# Substitutions in an antibody Fv against a cyclase/dehydrase

The target was a cyclase/dehydrase from Ectothiorhodospiraceae.

Target sequence: MPSISRSELVPYTAVEIYDLVNDVARYPEFIPWCKECEILETSEDTTRARMTFAKGGMEKSFVTANRHQRGKMIDIRLVEGPFQRLEGYWRFRDLGESASKVTLDMEFEFSNRIVAYAFGKVFTQVANTLVDSFARRAREVYGERDVL

Starting Fv, numbered sequentially along each chain: VH: QVQLTESGPGLVAPSQSLSITCTVSGFSLTDYAVHWVRQPPGKGLEWLVVIGYFDGTRYNSALKSRLSISKDNSKSQVFLKMNSLQTDDTAMYYCARASPMDYWGQGTTLTVSS VL: DIELTQSPATLSVTPGDSVSLSCRASQSIGNKLHWYQQKSHESPRLLIKYASMSESGIPSRFSGSGSGTDFTLSINSVETEDFGMYFCQQDFGTTLTFGGGTKLEIK

A model of the two together, with the target as the first chain:
Amino acid sequence: MPSISRSELVPYTAVEIYDLVNDVARYPEFIPWCKECEILETSEDTTRARMTFAKGGMEKSFVTANRHQRGKMIDIRLVEGPFQRLEGYWRFRDLGESASKVTLDMEFEFSNRIVAYAFGKVFTQVANTLVDSFARRAREVYGERDVL
Amino acid sequence: QVQLTESGPGLVAPSQSLSITCTVSGFSLTDYAVHWVRQPPGKGLEWLVVIGYFDGTRYNSALKSRLSISKDNSKSQVFLKMNSLQTDDTAMYYCARASPMDYWGQGTTLTVSS
Amino acid sequence: DIELTQSPATLSVTPGDSVSLSCRASQSIGNKLHWYQQKSHESPRLLIKYASMSESGIPSRFSGSGSGTDFTLSINSVETEDFGMYFCQQDFGTTLTFGGGTKLEIK
């Protein structure tokens, strides 16, 4: 079962990075191959969204149901899509007043080998670069900052 | 020196289509999202659409059926198309970079008149 | 869509006065509110992002405050170049929306 575990130290607070990660509707602006994101349902602590990824002639969508606590965590679960299983867990921890540690743990299994061949390379590449994508987005949104 | 410059037809008849181009310099379209925003004469601002680094899009829900956006990264150009124009589409049309929108073009005027 | 209501519609002041401009959102938007200035015959200019963060190159007399539904742009000691329109804009909803604007004019 493919798995990803990535951590970065960033010169932005846990809430600042959390707010970018939880704002899934903006993903088409900066996430590789994210064509669309549709919010299906949202509350203070839950978000259900459909994401569509497209590269070349490939286009695939999936729906996740996320549970989240601002500045602390986002738990990602699959509702439907080309996966047997998709689970993710973001953690955000402040390091003093101006920096944080951002961690993504993700486990996934595609529905079959045909899906793994057609979509797996795109999805795996996106998943492996997510933490870097949000660090770069933070620089665009909040401005460049020095560590300490 | 970040610059955005809009160009368009100026005057269009009702029911026709608008095509306007935003030409950018000083940054790459692979690094920044670009928005379109319009402003009717003497009125406020209305956001239309954004296109992201990797061609992802998000549209104003009220206008989505009439809008399409695309870009050519190698030419540093963003293209906006709007169909079924009416007189209340008369406005200044701006393109702007990033979120929040930190650089704006000078705008191009569209008049929709029979 | 999230509606932003700006007040007052017009604010007449003498240079040197300090003023506050109000923006109210129809639902909580956290800190996802931005302020723009638009002078006559010019494009909008970003002043304040995320309620209270000054954009680079903006004079220190401009400041923003608030969160949730109520937001304020403050201008300490208005200068003659500050006259014009001021717009708030929310970046929380799927559709971005602007307030109707406040005109700052000379008394």
């Amino acid at each position: 079962m493919p798995s990803i575990s990535r951590s970065e130290l960033v010169p932005y607070t846990a809430v600042e990075i959390y707010d970018l990660v939880n704002d899934v509707a903006r993903y088409p602006e900066f996430i590789p191959w994210c064509k669309e994101c549709e919010i299906l349902e949202t509350s203070e602590d839950t978000t259900r969204a459909r994401m569509t990824f497209a590269k070349g002639g490939m286009e695939k969508s999936f729906v996740t149901a996320n549970r989240h606590q601002r500045g602390k965590m986002i738990d990602i679960r699959l509702v439907e899509g080309p996966f047997q299983r998709l689970e993710g867990y973001w953690r955000f921890r402040d390091l003093g007043e101006s920096a944080s540690k951002v961690t993504l743990d993700m486990e996934f299994e595609f529905s079959n080998r045909i899906v793994a061949y057609a979509f797996g390379k795109v999805f795996t590449q996106v998943a492996n670069t997510l933490v870097d994508s949000f660090a770069r987005r933070a620089r665009e949104v909040y401005g460049e900052r020095d560590v300490l | 020196q970040v610059q955005l410059t809009e160009s368009g037809p100026g005057l269009v008849a009702p029911s026709q289509s608008l095509s306007i181009t935003c030409t950018v310099s000083g940054f790459s379209l692979t690094d920044y999202a670009v928005h379109w925003v319009r402003q009717p004469p003497g009125k406020g601002l209305e956001w239309l659409v954004v296109i992201g680094y990797f061609d992802g899009t998000r549209y104003n829900s009220a206008l989505k059926s009439r809008l399409s956006i695309s870009k050519d990264n190698s030419k540093s150009q963003v293209f906006l198309k709007m169909n079924s124009l009416q007189t209340d589409d008369t406005a200044m049309y701006y393109c702007a970079r990033a979120s929040p929108m930190d650089y704006w073009g000078q705008g191009t005027t569209l008049t929709v008149s029979s | 869509d999230i509606e932003l209501t700006q007040s007052p519609a017009t604010l007449s002041v003498t240079p040197g006065d300090s003023v506050s401009l109000s923006c109210r959102a129809s639902q909580s938007i956290g800190n996802k509110l931005h302020w723009y200035q638009q002078k006559s015959h010019e494009s909008p200019r970003l002043l304040i992002k995320y309620a209270s963060m000054s954009e680079s190159g903006i004079p220190s007399r401009f400041s923003g405050s608030g969160s949730g539904t109520d937001f304020t742009l403050s201008i300490n000691s208005v200068e003659t170049e500050d006259f014009g329109m001021y717009f708030c804009q929310q970046d929380f909803g799927t559709t971005l929306t602007f307030g109707g604007g406040t005109k700052l004019e000379i008394k």

None of these antibodies was made or assayed, so every structure and binding effect here is a computed prediction.

## Light N31Y

What light N31Y did to predicted binding was leave it about as it was. Light Asn31, in CDR-L1, had no lasting contact with the target, whereas the longer tyrosine reached target Tyr142, resting against it and forming a hydrogen bond. Meanwhile, heavy Tyr32 lost its packing with target Glu140, and heavy Ser99 its hydrogen bond to target Glu29. The gains and losses may have cancelled, and the substitution was not kept.

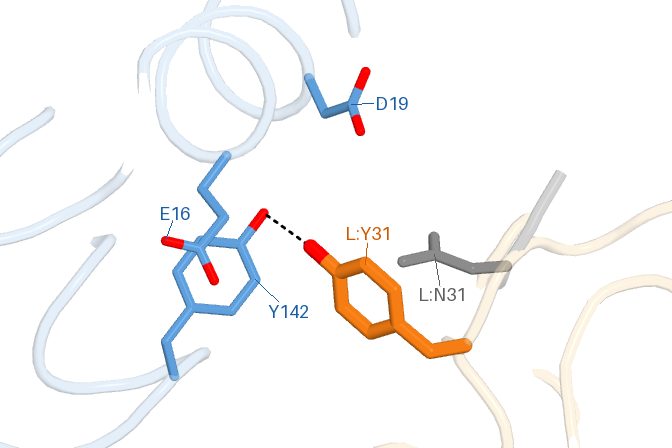
Light N31Y near target Glu16, Asp19 and Tyr142, with the old side chain gray, the new one orange and target residues blue. Only one of the repeated predictions is pictured each time, with dashes for its possible hydrogen bonds; the description keeps to bonds found in a majority of the models.

## Heavy F54M

There was reason to expect that heavy F54M made binding much weaker than in the starting design. Heavy Phe54, in CDR-H2, had lain against target Phe30 and Pro32, and with methionine the Fv could not be placed reliably. Methionine is hydrophobic too, so this patch probably needed the flat, rigid surface of a ring.

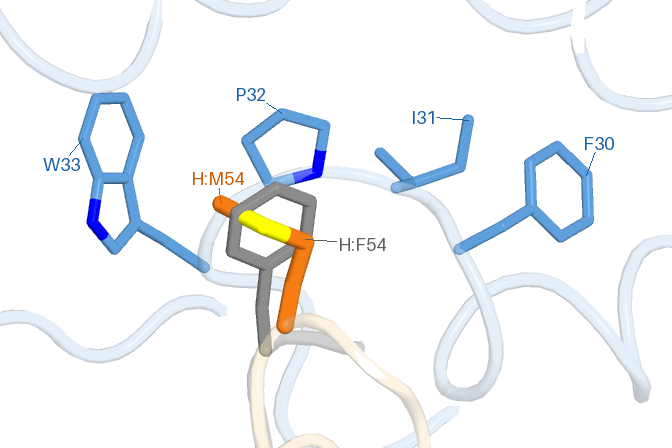
Heavy F54M beside target Phe30, Ile31, Pro32 and Trp33.

## Heavy D31S/G56V/T57K

When it came to heavy D31S/G56V/T57K, predicted binding got far worse. In the starting heavy chain, Asp31 of CDR-H1 formed a salt bridge with target Arg136. In CDR-H2, Gly56 grazed target Pro28, Cys34 and Lys35, and Thr57 shared a backbone hydrogen bond with that lysine. The mutant gave no dependable complex. Losing the salt bridge, crowding position 56 or bringing two lysines together could each have hurt, but these effects were not separated.

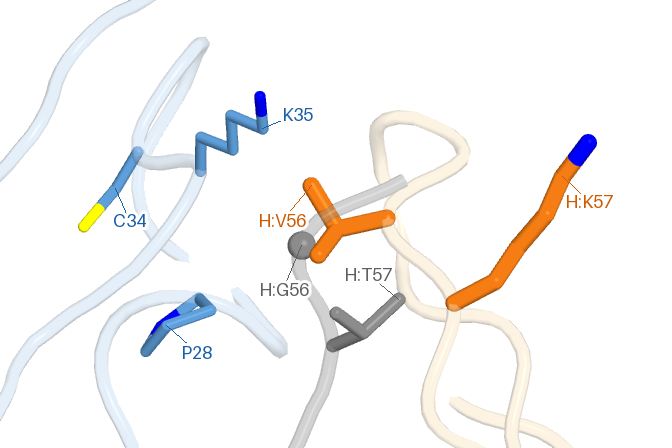
Heavy G56V/T57K with target Pro28, Cys34 and Lys35.

## Heavy T57I

What heavy T57I did to modelled binding was weaken it. Isoleucine kept the backbone hydrogen bond to target Lys35, which needs no particular side chain, but heavy Tyr53 lost its hydrogen bond to target Glu140. The cost may therefore have been indirect, through a shift in CDR-H2. The starting Fv remained the best design so far.

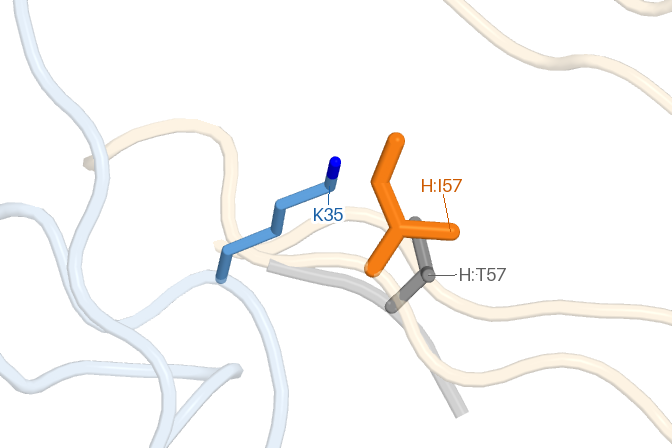
Heavy T57I next to target Lys35.

## Heavy G52E

There was reason to expect much weaker binding from heavy G52E. This CDR-H2 glycine had just brushed target Pro28 and Glu29, and the mutant had no trustworthy binding arrangement. Glutamate likely added bulk where there was little room, along with a negative charge beside an acidic target residue.

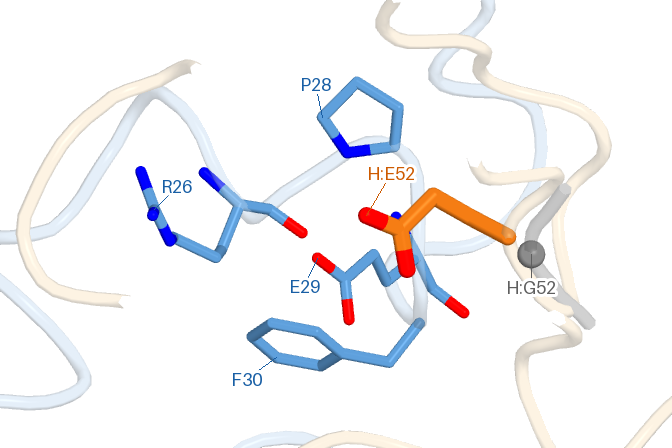
Heavy G52E overlaid on the earlier design's pose, with target Arg26, Pro28, Glu29 and Phe30.

## Heavy Y53F

As for heavy Y53F, predicted binding got far worse. Heavy Tyr53, in CDR-H2, had nestled against target Glu29, Phe30 and Glu140, with a backbone hydrogen bond to Glu29 and a side-chain one to Glu140. Phenylalanine lacks only the hydroxyl, yet no reliable complex emerged. That pointed to the bond between the hydroxyl and the target carboxylate as an anchor, in line with the heavy T57I result.

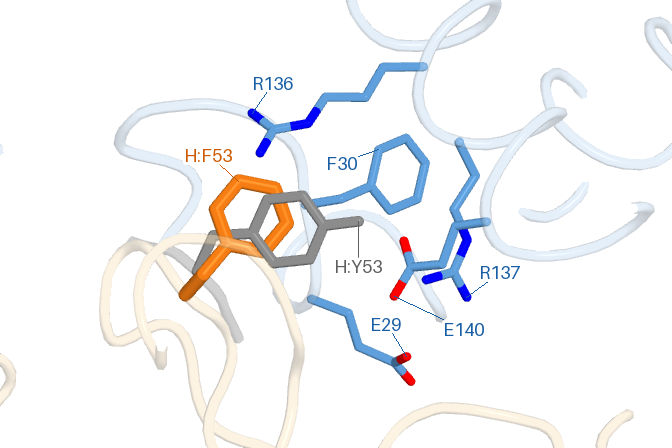
Heavy Y53F among target Glu29, Phe30, Arg136, Arg137 and Glu140.

## Heavy Y32K

What heavy Y32K did to predicted binding was strengthen it. Heavy Tyr32, in CDR-H1, had leaned on target Glu140, while the lysine made no persistent contact, so the contacts alone did not explain the gain. Longer-range attraction to that glutamate was one possibility. This mutant became the best design so far.

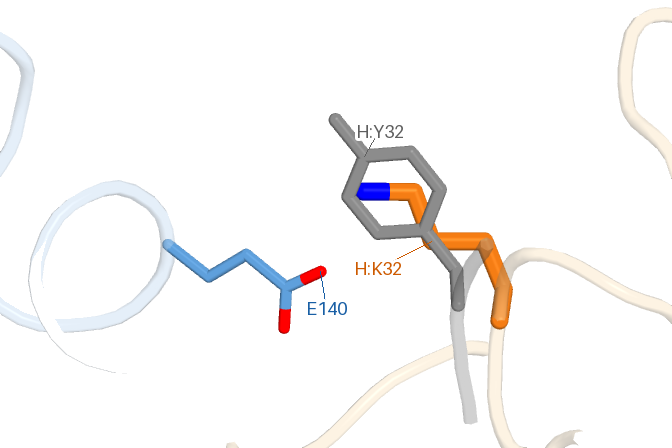
Heavy Y32K near target Glu140.

## Heavy K32Y/R58T/A98G

There was reason to expect that heavy K32Y/R58T/A98G made binding stronger than in the Lys32 design. Neither heavy position 32 nor position 98, in CDR-H3, held a steady target contact before or after. Heavy Arg58, in CDR-H2, had formed a salt bridge with target Glu29 but also pressed against the like-charged target Arg26. Threonine only skimmed target Ala25, Arg26 and Pro28.

Elsewhere, heavy Ala33 settled against target Glu29. Target Arg26 gained a backbone hydrogen bond with light Thr94, while losing one with light Phe92 and its salt bridge with light Asp91. Relief of the repulsion between arginines was a plausible explanation, though no substitution was isolated. All three were carried forward, so the best design so far had tyrosine at heavy 32 again.

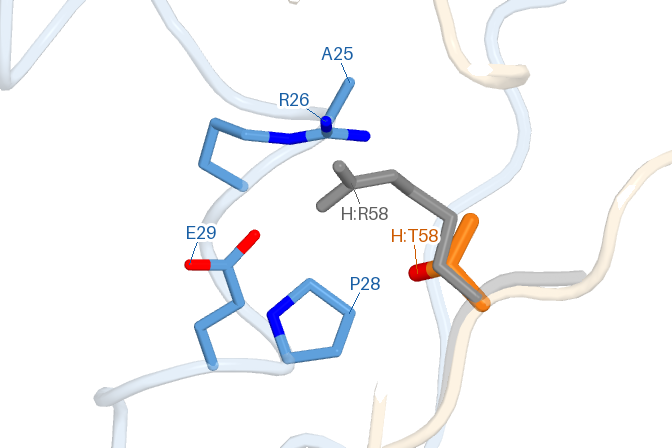
Heavy R58T with target Ala25, Arg26, Pro28 and Glu29.

## Light T94S

Now, when it came to light T94S, computed binding stayed about where it was. Both residues at this CDR-L3 position hydrogen bonded to target Arg26 through the backbone, which suggested that threonine's extra methyl group mattered little. Threonine stayed.

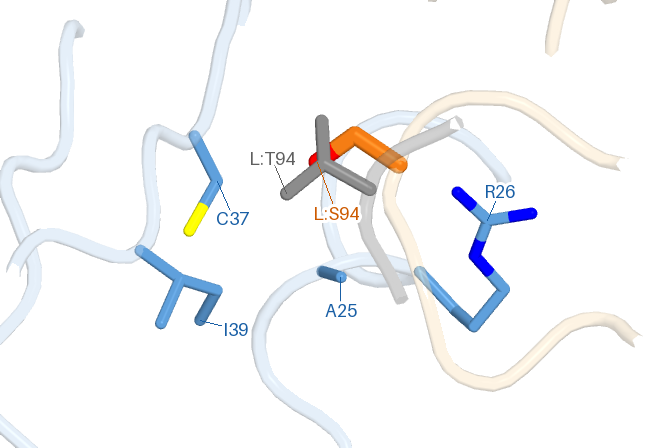
Light T94S near target Ala25, Arg26, Cys37 and Ile39.

## Heavy Y53F/G56I/S99V

What heavy Y53F/G56I/S99V did to predicted binding was weaken it greatly. It removed the hydroxyls through which heavy Tyr53 bonded to target Glu140 and heavy Ser99, in CDR-H3, bonded to target Glu29. It also added bulk where heavy Gly56 lightly met target Pro28, Cys34 and Lys35. The mutant's placement was uncertain. Since Y53F alone had been very damaging, little could be concluded about the other two substitutions.

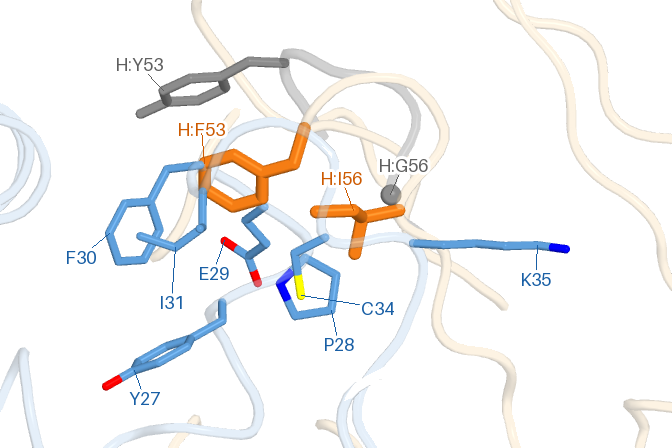
Heavy Y53F/G56I overlaid on the earlier design's pose, with target Pro28, Glu29, Phe30, Cys34 and Lys35.

## Heavy A33T

There was reason to expect that heavy A33T made binding stronger. Alanine at this CDR-H1 position had rested against target Glu29. Threonine kept that contact and also reached target Glu140, packing against it and hydrogen bonding through both backbone and side chain.

Heavy Thr57 lost its backbone bond to target Lys35, and heavy Lys64 a salt bridge with target Glu36, but giving the Glu140 carboxylate more donors apparently outweighed both. This mutant became the best design so far.

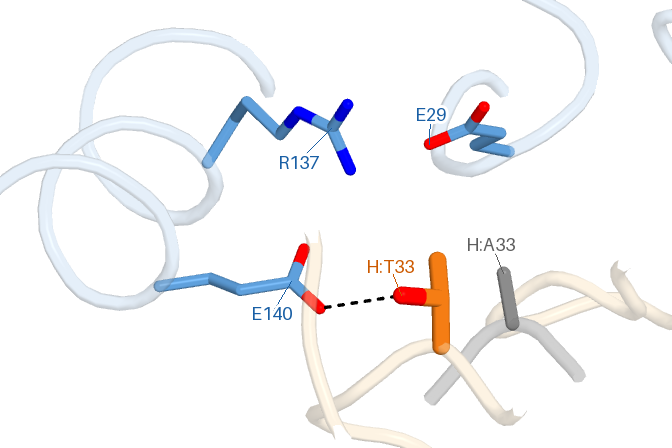
Heavy A33T with target Glu29, Arg137 and Glu140.

## Heavy F54G with light D91T/T95P

When it came to heavy F54G with light D91T/T95P, predicted binding got far worse. Glycine removed the ring that had covered target Phe30 and Pro32, and no convincing complex was found. In CDR-L3, light Asp91 had only marginal contact with target Arg26, and light Thr95 had no stable partner. The missing ring was the natural suspect after heavy F54M, although proline might also have distorted the light-chain loop.

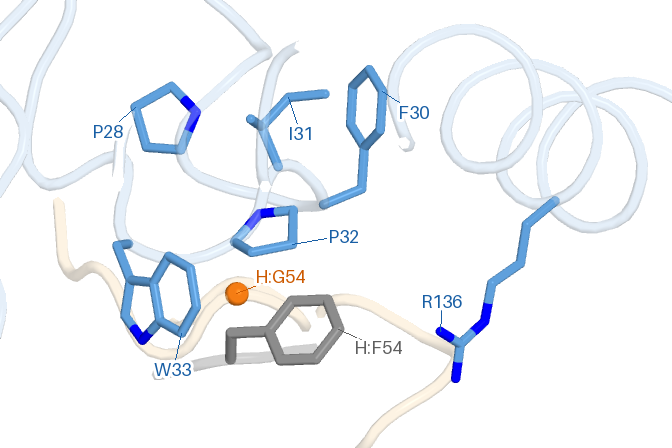
Heavy F54G overlaid on the earlier design's pose, with target Pro28, Phe30, Pro32 and Arg136.

## Heavy G52R/F54P with light D91W

What heavy G52R/F54P with light D91W did to modelled binding was weaken it sharply. Large side chains replaced heavy Gly52, beside target Pro28 and Glu29, and light Asp91, beside target Arg26. Proline took away the aromatic contact with target Phe30 and Pro32. The Fv had no well-defined position on the target, and crowding, lost packing or an altered CDR-H2 backbone could each have been responsible.

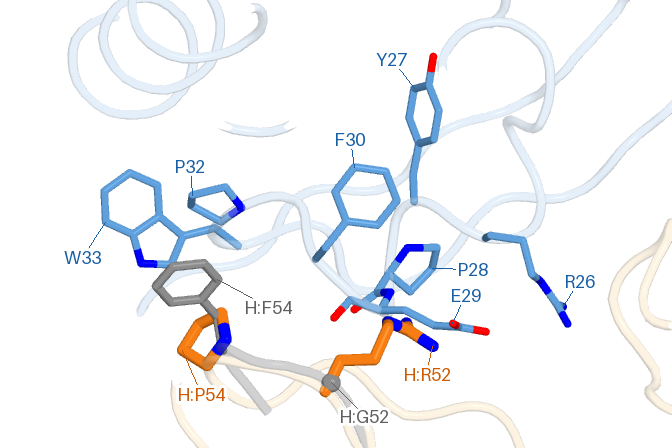
Heavy G52R/F54P overlaid on the earlier design's pose, with target Arg26, Pro28, Glu29, Phe30 and Pro32.

## Heavy Y32F

There was reason to expect that heavy Y32F made binding neither much stronger nor much weaker. In the best design so far, heavy Tyr32 again lay against target Glu140, and phenylalanine did the same. This hydroxyl seemed dispensable, unlike that of heavy Tyr53, which had a hydrogen bond to the target to lose. Tyrosine was retained.

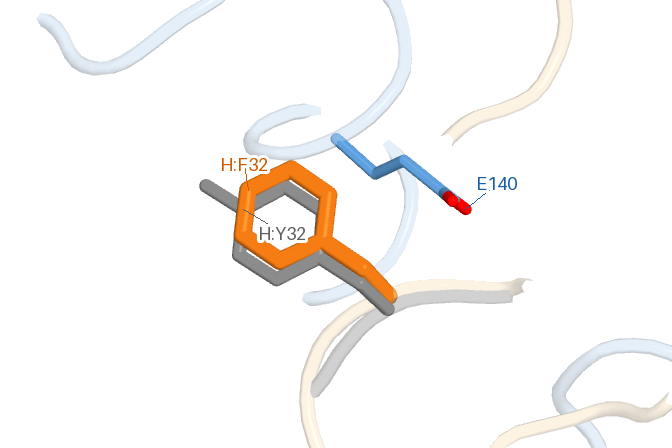
Heavy Y32F beside target Glu140.

## Heavy T33G/Y53P/F54N

With heavy T33G/Y53P/F54N, predicted binding got far worse. The substitutions removed both hydroxyls that bonded to target Glu140 and both rings that met target Phe30, and no credible complex remained. That agreed with the earlier single substitutions at these positions, although each one's share of the damage was unknown.

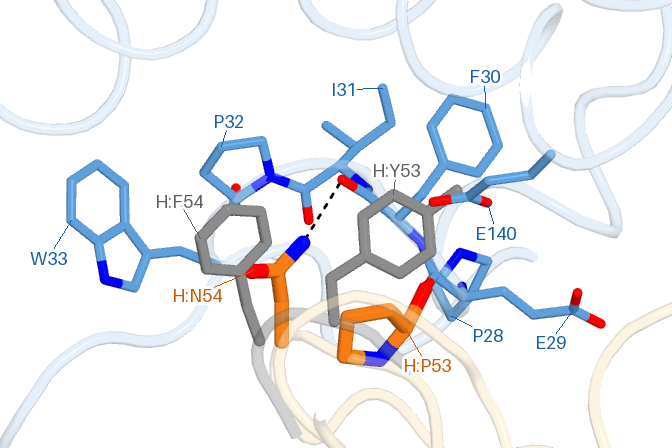
Heavy Y53P/F54N among target Pro28, Glu29, Phe30, Pro32 and Glu140.

## The resulting design and what the target favored

The best design overall carried heavy A33T/R58T/A98G with an unchanged light chain. It was predicted to bind far better than the starting Fv, and its interface was modelled with confidence.

Final sequences: VH: QVQLTESGPGLVAPSQSLSITCTVSGFSLTDYTVHWVRQPPGKGLEWLVVIGYFDGTTYNSALKSRLSISKDNSKSQVFLKMNSLQTDDTAMYYCARGSPMDYWGQGTTLTVSS VL: DIELTQSPATLSVTPGDSVSLSCRASQSIGNKLHWYQQKSHESPRLLIKYASMSESGIPSRFSGSGSGTDFTLSINSVETEDFGMYFCQQDFGTTLTFGGGTKLEIK

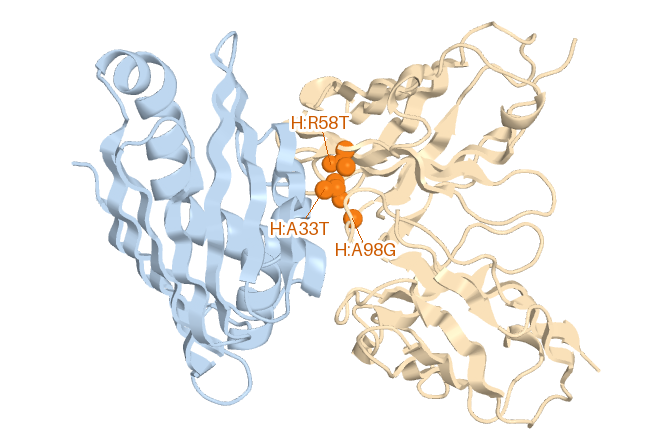
The whole final complex, with the target pale blue, the Fv pale orange and the side chains changed by heavy A33T/R58T/A98G as orange spheres.

The predictions favored a heavy-chain core with hydroxyl donors for the target's glutamates and aromatic rings for its hydrophobic patch. Heavy Thr33 and Tyr53 bonded to target Glu140, heavy Ser99 bonded to target Glu29, and heavy Phe54 covered target Phe30 and Pro32. Single substitutions supported the choices at 33, 53 and 54, as well as glycine at heavy 52. Small, neutral residues at heavy 58 and 98 were favored only as part of a combination.

Around that core, heavy Asp31 paired with target Arg136 and light Lys32 with target Asp23. Light Tyr50 and Met53 covered the patch at target Val141 and Tyr142, while the backbones of light Gly93 and Thr94 held target Arg26. How much each contributed was not established.

The predictions argued against losing the hydroxyl at heavy 53 or the ring at heavy 54, putting a bulky acidic residue at heavy 52, or using isoleucine at heavy 57. Heavy 32 and light 31 and 94 were more forgiving of the substitutions tried.